A methionine lies in the middle of this binding site, presenting a flexible, oily side chain from a helix, with leucines and charged residues nearby. It belongs to our target, a DUF98 domain-containing protein from the Terrabacteria group.

Target sequence: MNVSHFFPETFVSLVKDMLTKTDGSTTKAIETLIGGKAEIEVFQQNNIDYDKLSPEEARLFQRDDDILFRTSSLKTGDDYLSYNYVYVKTNLLPPAIKQDLQEERLPIGKIIAELESRREIFSTGDCLGKHFTQLVPVSADRTYAFKKYQIISGRQCMFYVCELFDLEKICKLTAG

Starting minibinder, 66 residues: MKFPKGKEKEFRAIMNIMASRFKKGLPPEDLDIDLSFIETVAEYMAEKMGVDEEEVREELKEQVGV

Modelled complex:
């Protein structure tokens, strides 16, 4: 279903690009667009074996890495605005960042605010939720915008991130 | 400002939405974020609508009152 049925097509495209084409904090981008604070809800966080990674993900890690898997959402009230799954190379993280991750209270963007790092985007686009329901609690027949990227510090991949955005909800709050 | 044919109404509608968004704002400690938001909107709108970025920026600032 196309969100442009409810909004001008260029407006939807603008919102999508502000979320997917920038290399800044997604949390900050969402909060700016909705004019308010977003809260994280962490659904799952646990260590995983390297052998659980897909080929795309495995290219960014070493077999002896300590890998943490987190799934989460950014929400405001009852509106879930984005869904994320993240693989984290914890053996290379500063102790303070590792502690913040273990507390399960902050979005990745806020946790790494003091880390000298950059984002490298692999791909963006649209997807059906059904391709991600095994990872995050998206609606199977709903279309999301997506962004896949890594966060690099000191020439090392520290994070692999996939974010799914509910453009319809975000556009409604931006316009509202 | 010059528009590609048939684009002015859509441009005005989007600018009204975005200006209203910025007027609601974030708390004062986030003011720099709001200014960066205006610049980003102007850049992407200019690209998407085939209009001059500086003119979009000035129009948005005028609507917001900055």
């Amino acid at each position: 279903m196309n969100v442009s049925h409810f909004f001008p097509e260029t407006f939807v495209s603008l919102v999508k690009d502000m979320l997917t084409k920038t290399d800044g904090s997604t949390t900050k981008a969402i909060e700016t667009l909705i004019g308010g604070k977003a809260e994280i809800e962490v659904f799952q966080q646990n260590n995983i074996d390297y052998d659980k990674l897909s080929p795309e993900e495995a290219r960014l890690f070493q077999r002896d890495d300590d890998i943490l898997f987190r799934t989460s959402s950014l929400k405001t009230g009852d509106d879930y605005l984005s869904y994320n799954y993240v693989y984290v190379k914890t053996n290379l993280l500063p102790p303070a960042i590792k502690q913040d991750l273990q507390e399960e209270r902050l979005p990745i963007g806020k946790i790494i605010a003091e880390l000298e790092s950059r984002r490298e985007i692999f791909s963006t686009g649209d997807c059906l939720g059904k391709h991600f329901t095994q990872l995050v609690p998206v609606s199977a027949d709903r279309t999301y915008a997506f962004k896949k990227y890594q966060i690099i510090s000191g020439r090392q991949c520290m994070f692999y991130v996939c974010e799914l955005f509910d453009l319809e909800k975000i556009c409604k709050l931006t316009a509202g | 400002m010059k528009f590609p044919k048939g684009k002015e109404k859509e441009f005005r509608a989007i600018m009204n939405i975005m200006a209203s968004r910025f007027k609601k704002g974030l708390p004062p400690e986030d003011l720099d974020i709001d200014l960066s938001f205006i610049e980003t909107v102007a850049e992407y709108m200019a690209e998407k609508m085939g209009v001059d970025e500086e003119e979009v920026r000035e129009e948005l600032k005028e609507q917001v009152g900055v």

Every structure and every change in binding described here is computed, not measured. Each step edits the template, meaning the best binder so far, and is compared with it.

What happens with M to F at position 18 and L to K at position 26? The binder's M18, in helix 1, touches target L14, while its loop residue L26 only grazes target E31 and T32.

Result: Predicted binding is reduced. The new ring reaches target F11, L14 and M18, the lysine finds no lasting partner, and the binder shifts, perhaps to accommodate the ring's bulk.

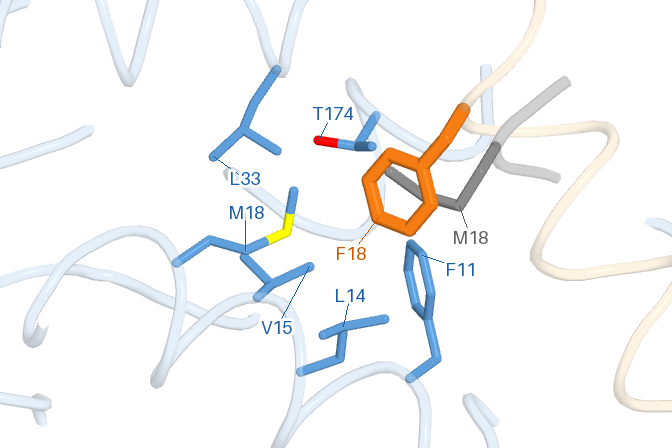
M to F at position 18 near target F11, L14 and M18, with the old side chain gray, the new one orange and target residues blue. In every panel, a dashed line is a polar contact in that particular model; only those that persist from model to model count as bonds in the text.

How about K to N at positions 24 and 48? Binder K24 has no regular partner, whereas K48 lies against target T10, S13 and L14, hydrogen-bonds to S13 and forms a salt bridge with D17.

Result: The variant ranks far lower and cannot be placed reliably on the target. Short, neutral asparagine cannot keep the salt bridge, which may explain the loss.

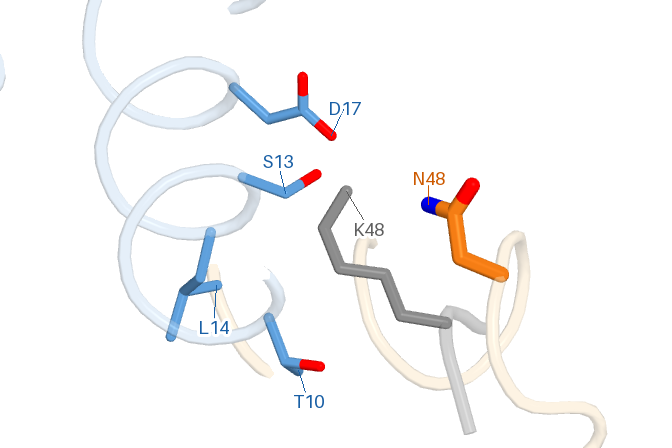
K to N at position 48, beside target S13 and D17.

What if we combine M to V at position 18, R to H at position 21 and I to Q at position 33? Binder M18 touches target L14, and binder I33 touches target K28. The arginine rests on target L33 through G35 and T174, hydrogen-bonding to the I34 backbone.

Result: This comes out far behind in the prediction, with no trustworthy pose. All three side chains may lose useful contacts, but their effects cannot be separated.

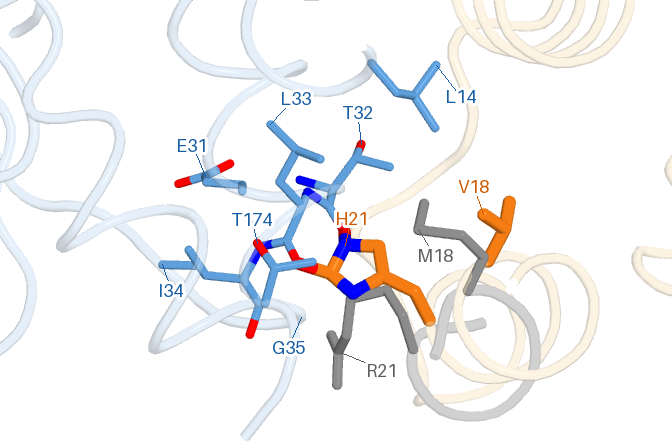
R to H at position 21 and M to V at position 18, with target L14, I34 and T174.

What follows from T to L at position 40, Y to E at position 44 and M to F at position 49? In helix 2, the threonine touches target M18, the tyrosine covers target L14, D17 and M18, and the methionine meets target T10.

Result: Predicted binding is improved, and this becomes the template. The leucine spans target M18, K21 and T22, while the phenylalanine keeps T10. The glutamate forms a salt bridge with target K21, despite the like charge of D17 nearby. Broader packing and the new charge pair plausibly both help.

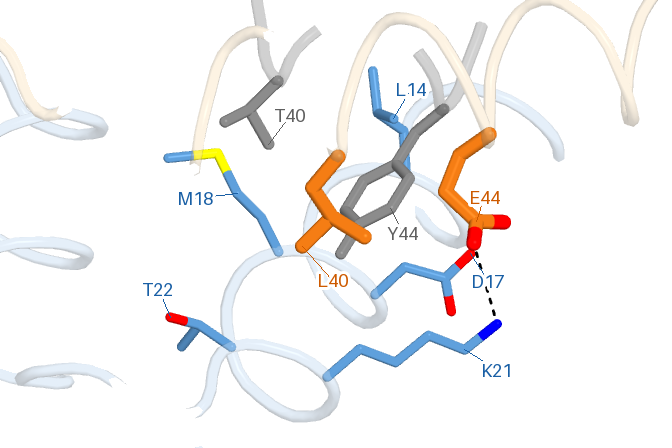
Y to E at position 44 and T to L at position 40, facing target D17, M18, K21 and T22.

Where do F to L at position 37 and R to L at position 57 take us? Binder F37 now contacts target M18, K28, A29 and T32. The arginine, in helix 3, has no persistent target contact.

Result: The pair ranks higher and is carried forward. Binder L37 retains target M18, K28 and A29, and the binder's M18 gains target M18 and L33. A smaller side chain at 37 may let its neighbors settle closer.

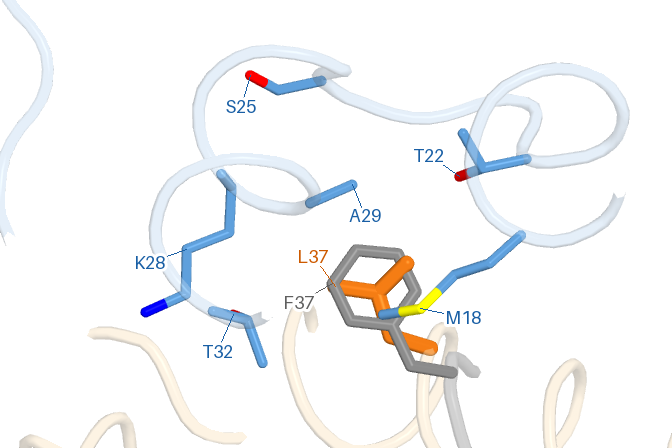
F to L at position 37, among target M18, K28, A29 and T32.

What of R to M at position 21 with F to S at position 22? The arginine now hydrogen-bonds to the backbone of target L33, L173 and T174, and the phenylalanine leans on target M18 and T32.

Result: The edits are predicted to diminish binding sharply. The methionine keeps only target L33, the serine loses contact, and the binder moves. Lost hydrogen bonds and lost packing probably both matter.

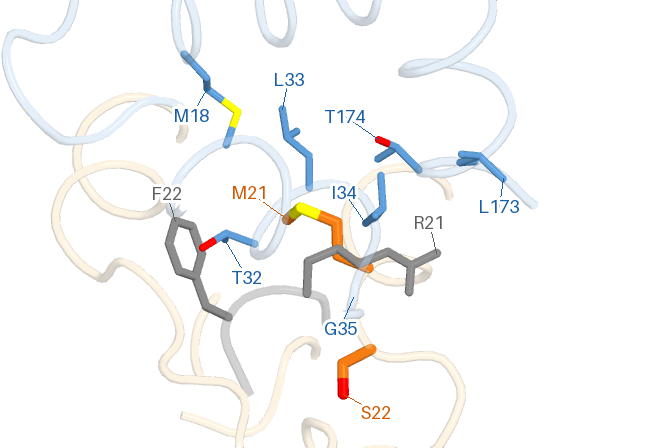
R to M at position 21 and F to S at position 22, near target M18, L33 and T174.

How would P to W at position 27 and L to T at position 37 fare? The loop proline brushes target K28, while the leucine sits against target M18, K28 and A29.

Result: They are computed to be strongly unfavorable. The tryptophan meets target K28 and E31, but the threonine holds only target M18, suggesting it is too small or polar here.

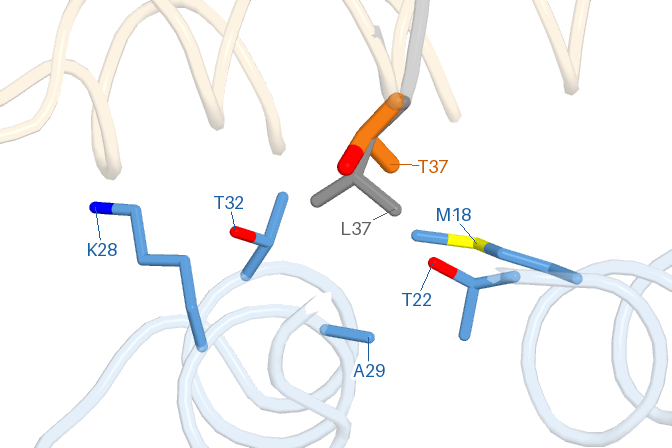
L to T at position 37, with target M18, K28 and A29.

And L to Q at position 37 with E to Y at position 44? The leucine has those same partners, and the glutamate pairs with target K21.

Result: Predicted binding is greatly reduced. The glutamine touches only target T32, and the tyrosine spreads over target L14, D17, M18 and K21. That apparently cannot replace leucine's packing and the salt bridge.

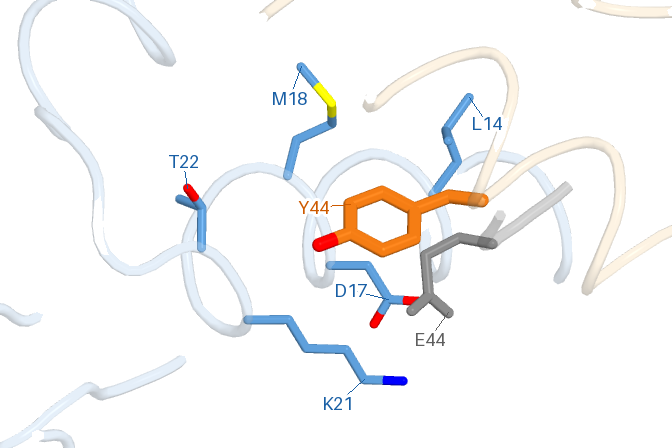
E to Y at position 44, alongside target L14, D17, M18 and K21.

What should we expect from R to D at position 21, V to K at position 41 and K to N at position 48? The arginine bonds to target backbone, the valine touches target M18, and the lysine pairs with target D17.

Result: The design ranks much lower, and its placement is uncertain. Each edit could hurt: aspartate cannot donate hydrogen bonds to carbonyls, lysine brings charge to an oily surface, and asparagine forfeits a salt bridge.

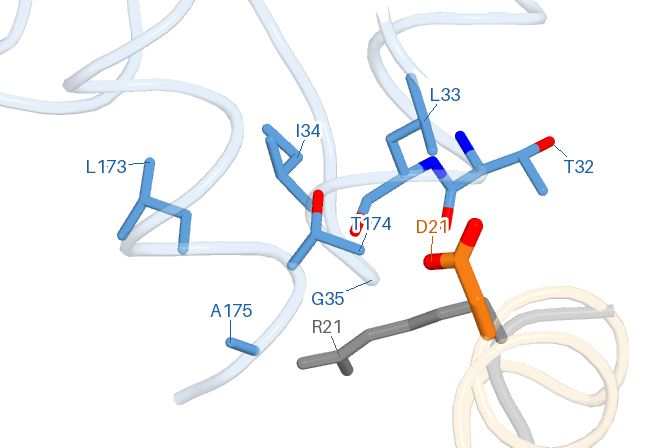
R to D at position 21, overlaid on the template's pose near target L33, L173 and T174.

What do P to Q at position 27 and F to L at position 49 do? The proline skims target K28, and the phenylalanine rests on target T10.

Result: They come out ahead in the prediction and enter the template. Both positions keep the same contacts, which leaves the gain unexplained locally. Elsewhere, binder K24 gains a hydrogen bond to the target's G35 backbone and binder D30 meets target K28, possibly because the loop relaxes without proline.

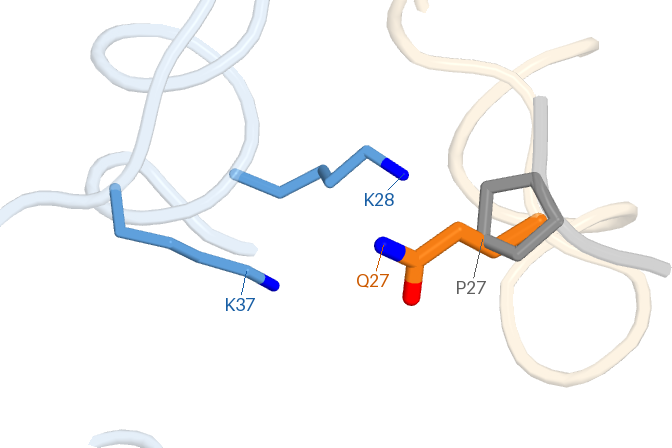
P to Q at position 27, with target K28 and K37.

How does the binder take E to S at position 10, M to L at position 18 and L to E at position 37? The glutamate hydrogen-bonds to target T10, the methionine touches target L14 and L33, and the leucine now meets target M18, T22 and A29.

Result: It falls far behind in the prediction, without a dependable pose. Placing a charge among position 37's largely nonpolar partners is one likely cost.

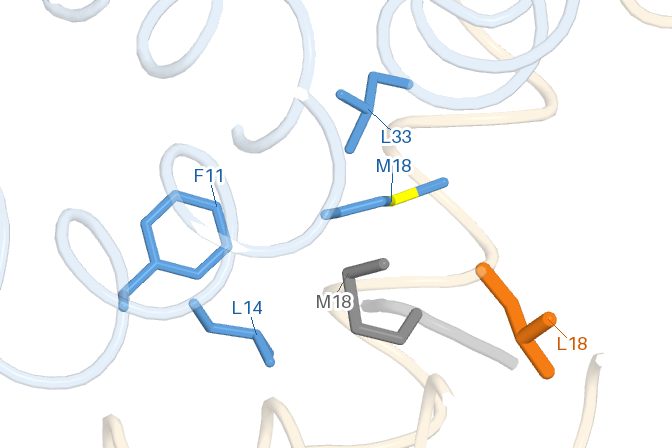
M to L at position 18, overlaid on the template's pose near target L14 and L33.

What about I to L at position 14 and K to Q at position 24? The isoleucine contacts target T10 and F11, and the lysine bonds to target G35.

Result: Predicted binding is essentially unchanged, and the template stays. The leucine keeps target F11 and the glutamine preserves the backbone bond, which seems to suffice.

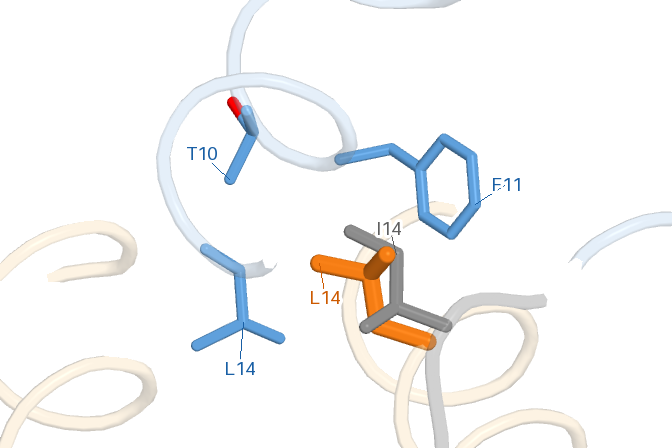
I to L at position 14, beside target T10, F11 and L14.

What comes of D to I at position 34 and L to E at position 49? The aspartate forms a salt bridge with target K28, and the leucine touches target T10.

Result: The pair is computed to be highly unfavorable, and no clear binding arrangement emerges. Removing a charge pair while making a hydrophobic contact charged may be doubly costly.

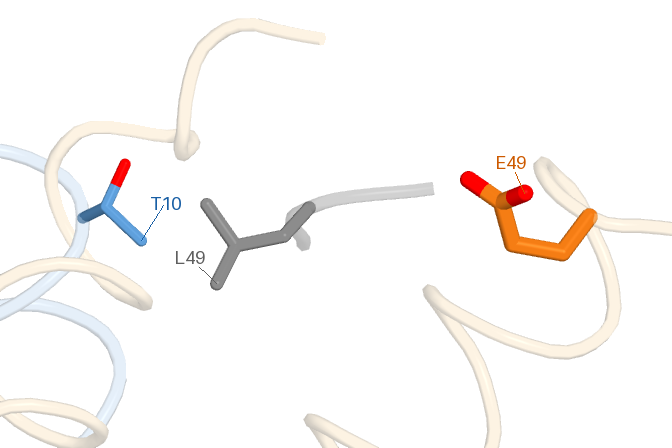
L to E at position 49, overlaid on the template's pose beside target T10.

How do D to Q at position 34, L to V at position 37 and L to Y at position 49 compare? The aspartate pairs with target K28, binder L37 touches target M18, T22 and A29, and binder L49 meets target T10.

Result: They rank far lower. The tyrosine keeps target T10, but the glutamine loses the salt bridge and the valine misses target A29. Those losses probably contribute.

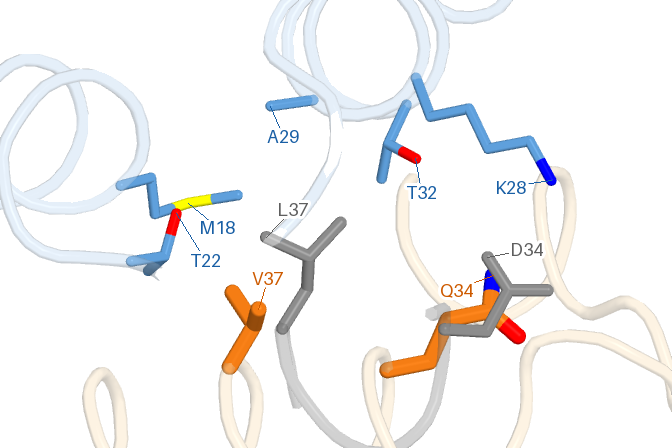
L to V at position 37 and D to Q at position 34, near target M18, K28 and A29.

What if we make E to S at position 10, E to Y at position 44 and M to L at position 45? The old residues engage target T10, D17 with K21, and L14, respectively.

Result: Predicted binding is markedly reduced. The serine touches target F7, the leucine finds no stable contact, and the tyrosine lies along target T10, S13, L14 and D17. Binder K48 loses its salt bridge, perhaps displaced by the ring.

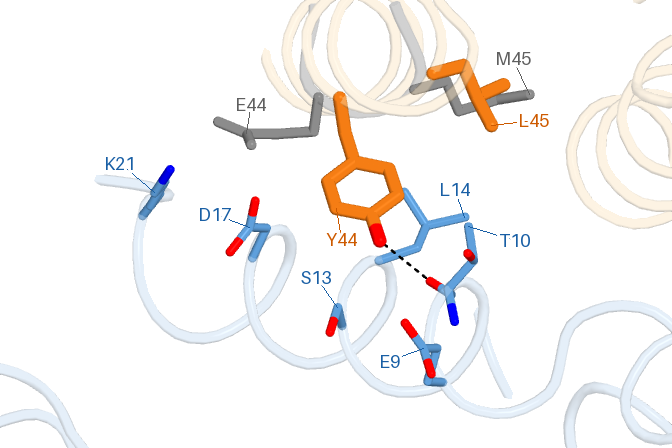
E to Y at position 44 and M to L at position 45, with target T10, L14, D17 and K21.

What happens with E to Y at position 44 and K to Y at position 48? The old residues form salt bridges with target K21 and D17, respectively.

Result: The variant comes out behind in the prediction. Each tyrosine hydrogen-bonds to its predecessor's partner, suggesting that neutral bonds serve less well here than charge pairs.

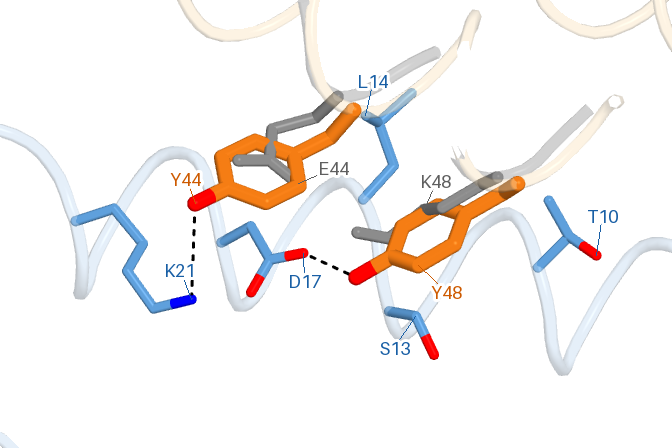
K to Y at position 48 and E to Y at position 44, facing target D17 and K21.

The best design carries Q27, L37, L40, E44, L49 and L57, and ranks far higher than the start in predicted binding.

Its sequence: MKFPKGKEKEFRAIMNIMASRFKKGLQPEDLDIDLSLIELVAEEMAEKLGVDEEEVLEELKEQVGV

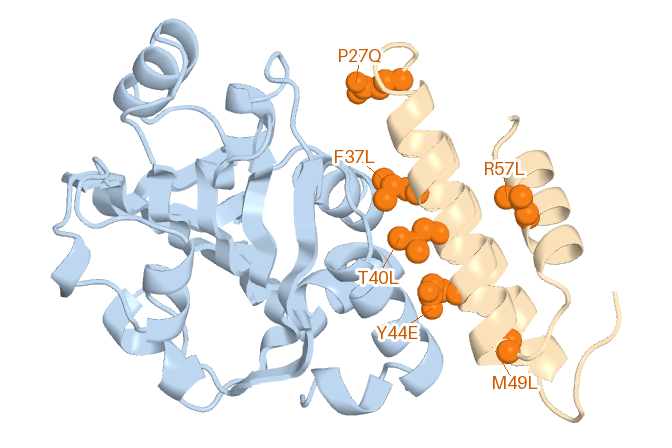
The final complex, with the target pale blue, the binder pale orange and side chains that differ from the start as orange spheres.

So what does this target want? The predictions favor a hydrophobic face over target L14 and M18, built from binder M18, F22, L37, L40, V41 and M45. Binder I14, I17 and L49 extend it toward target T10 and F11. Around that face, they favor arginine at binder position 21 to bond with target backbone, acidic residues at 30 and 34 for target K28, glutamate at 44 for target K21, and lysine at 48 for target D17.

Because the edits come in groups, each individual preference is an inference. Still, the predictions argue against small or polar replacements for binder L37, charges at 41 or 49, tyrosine at 44, and giving up the binder's M18, R21 or salt bridges.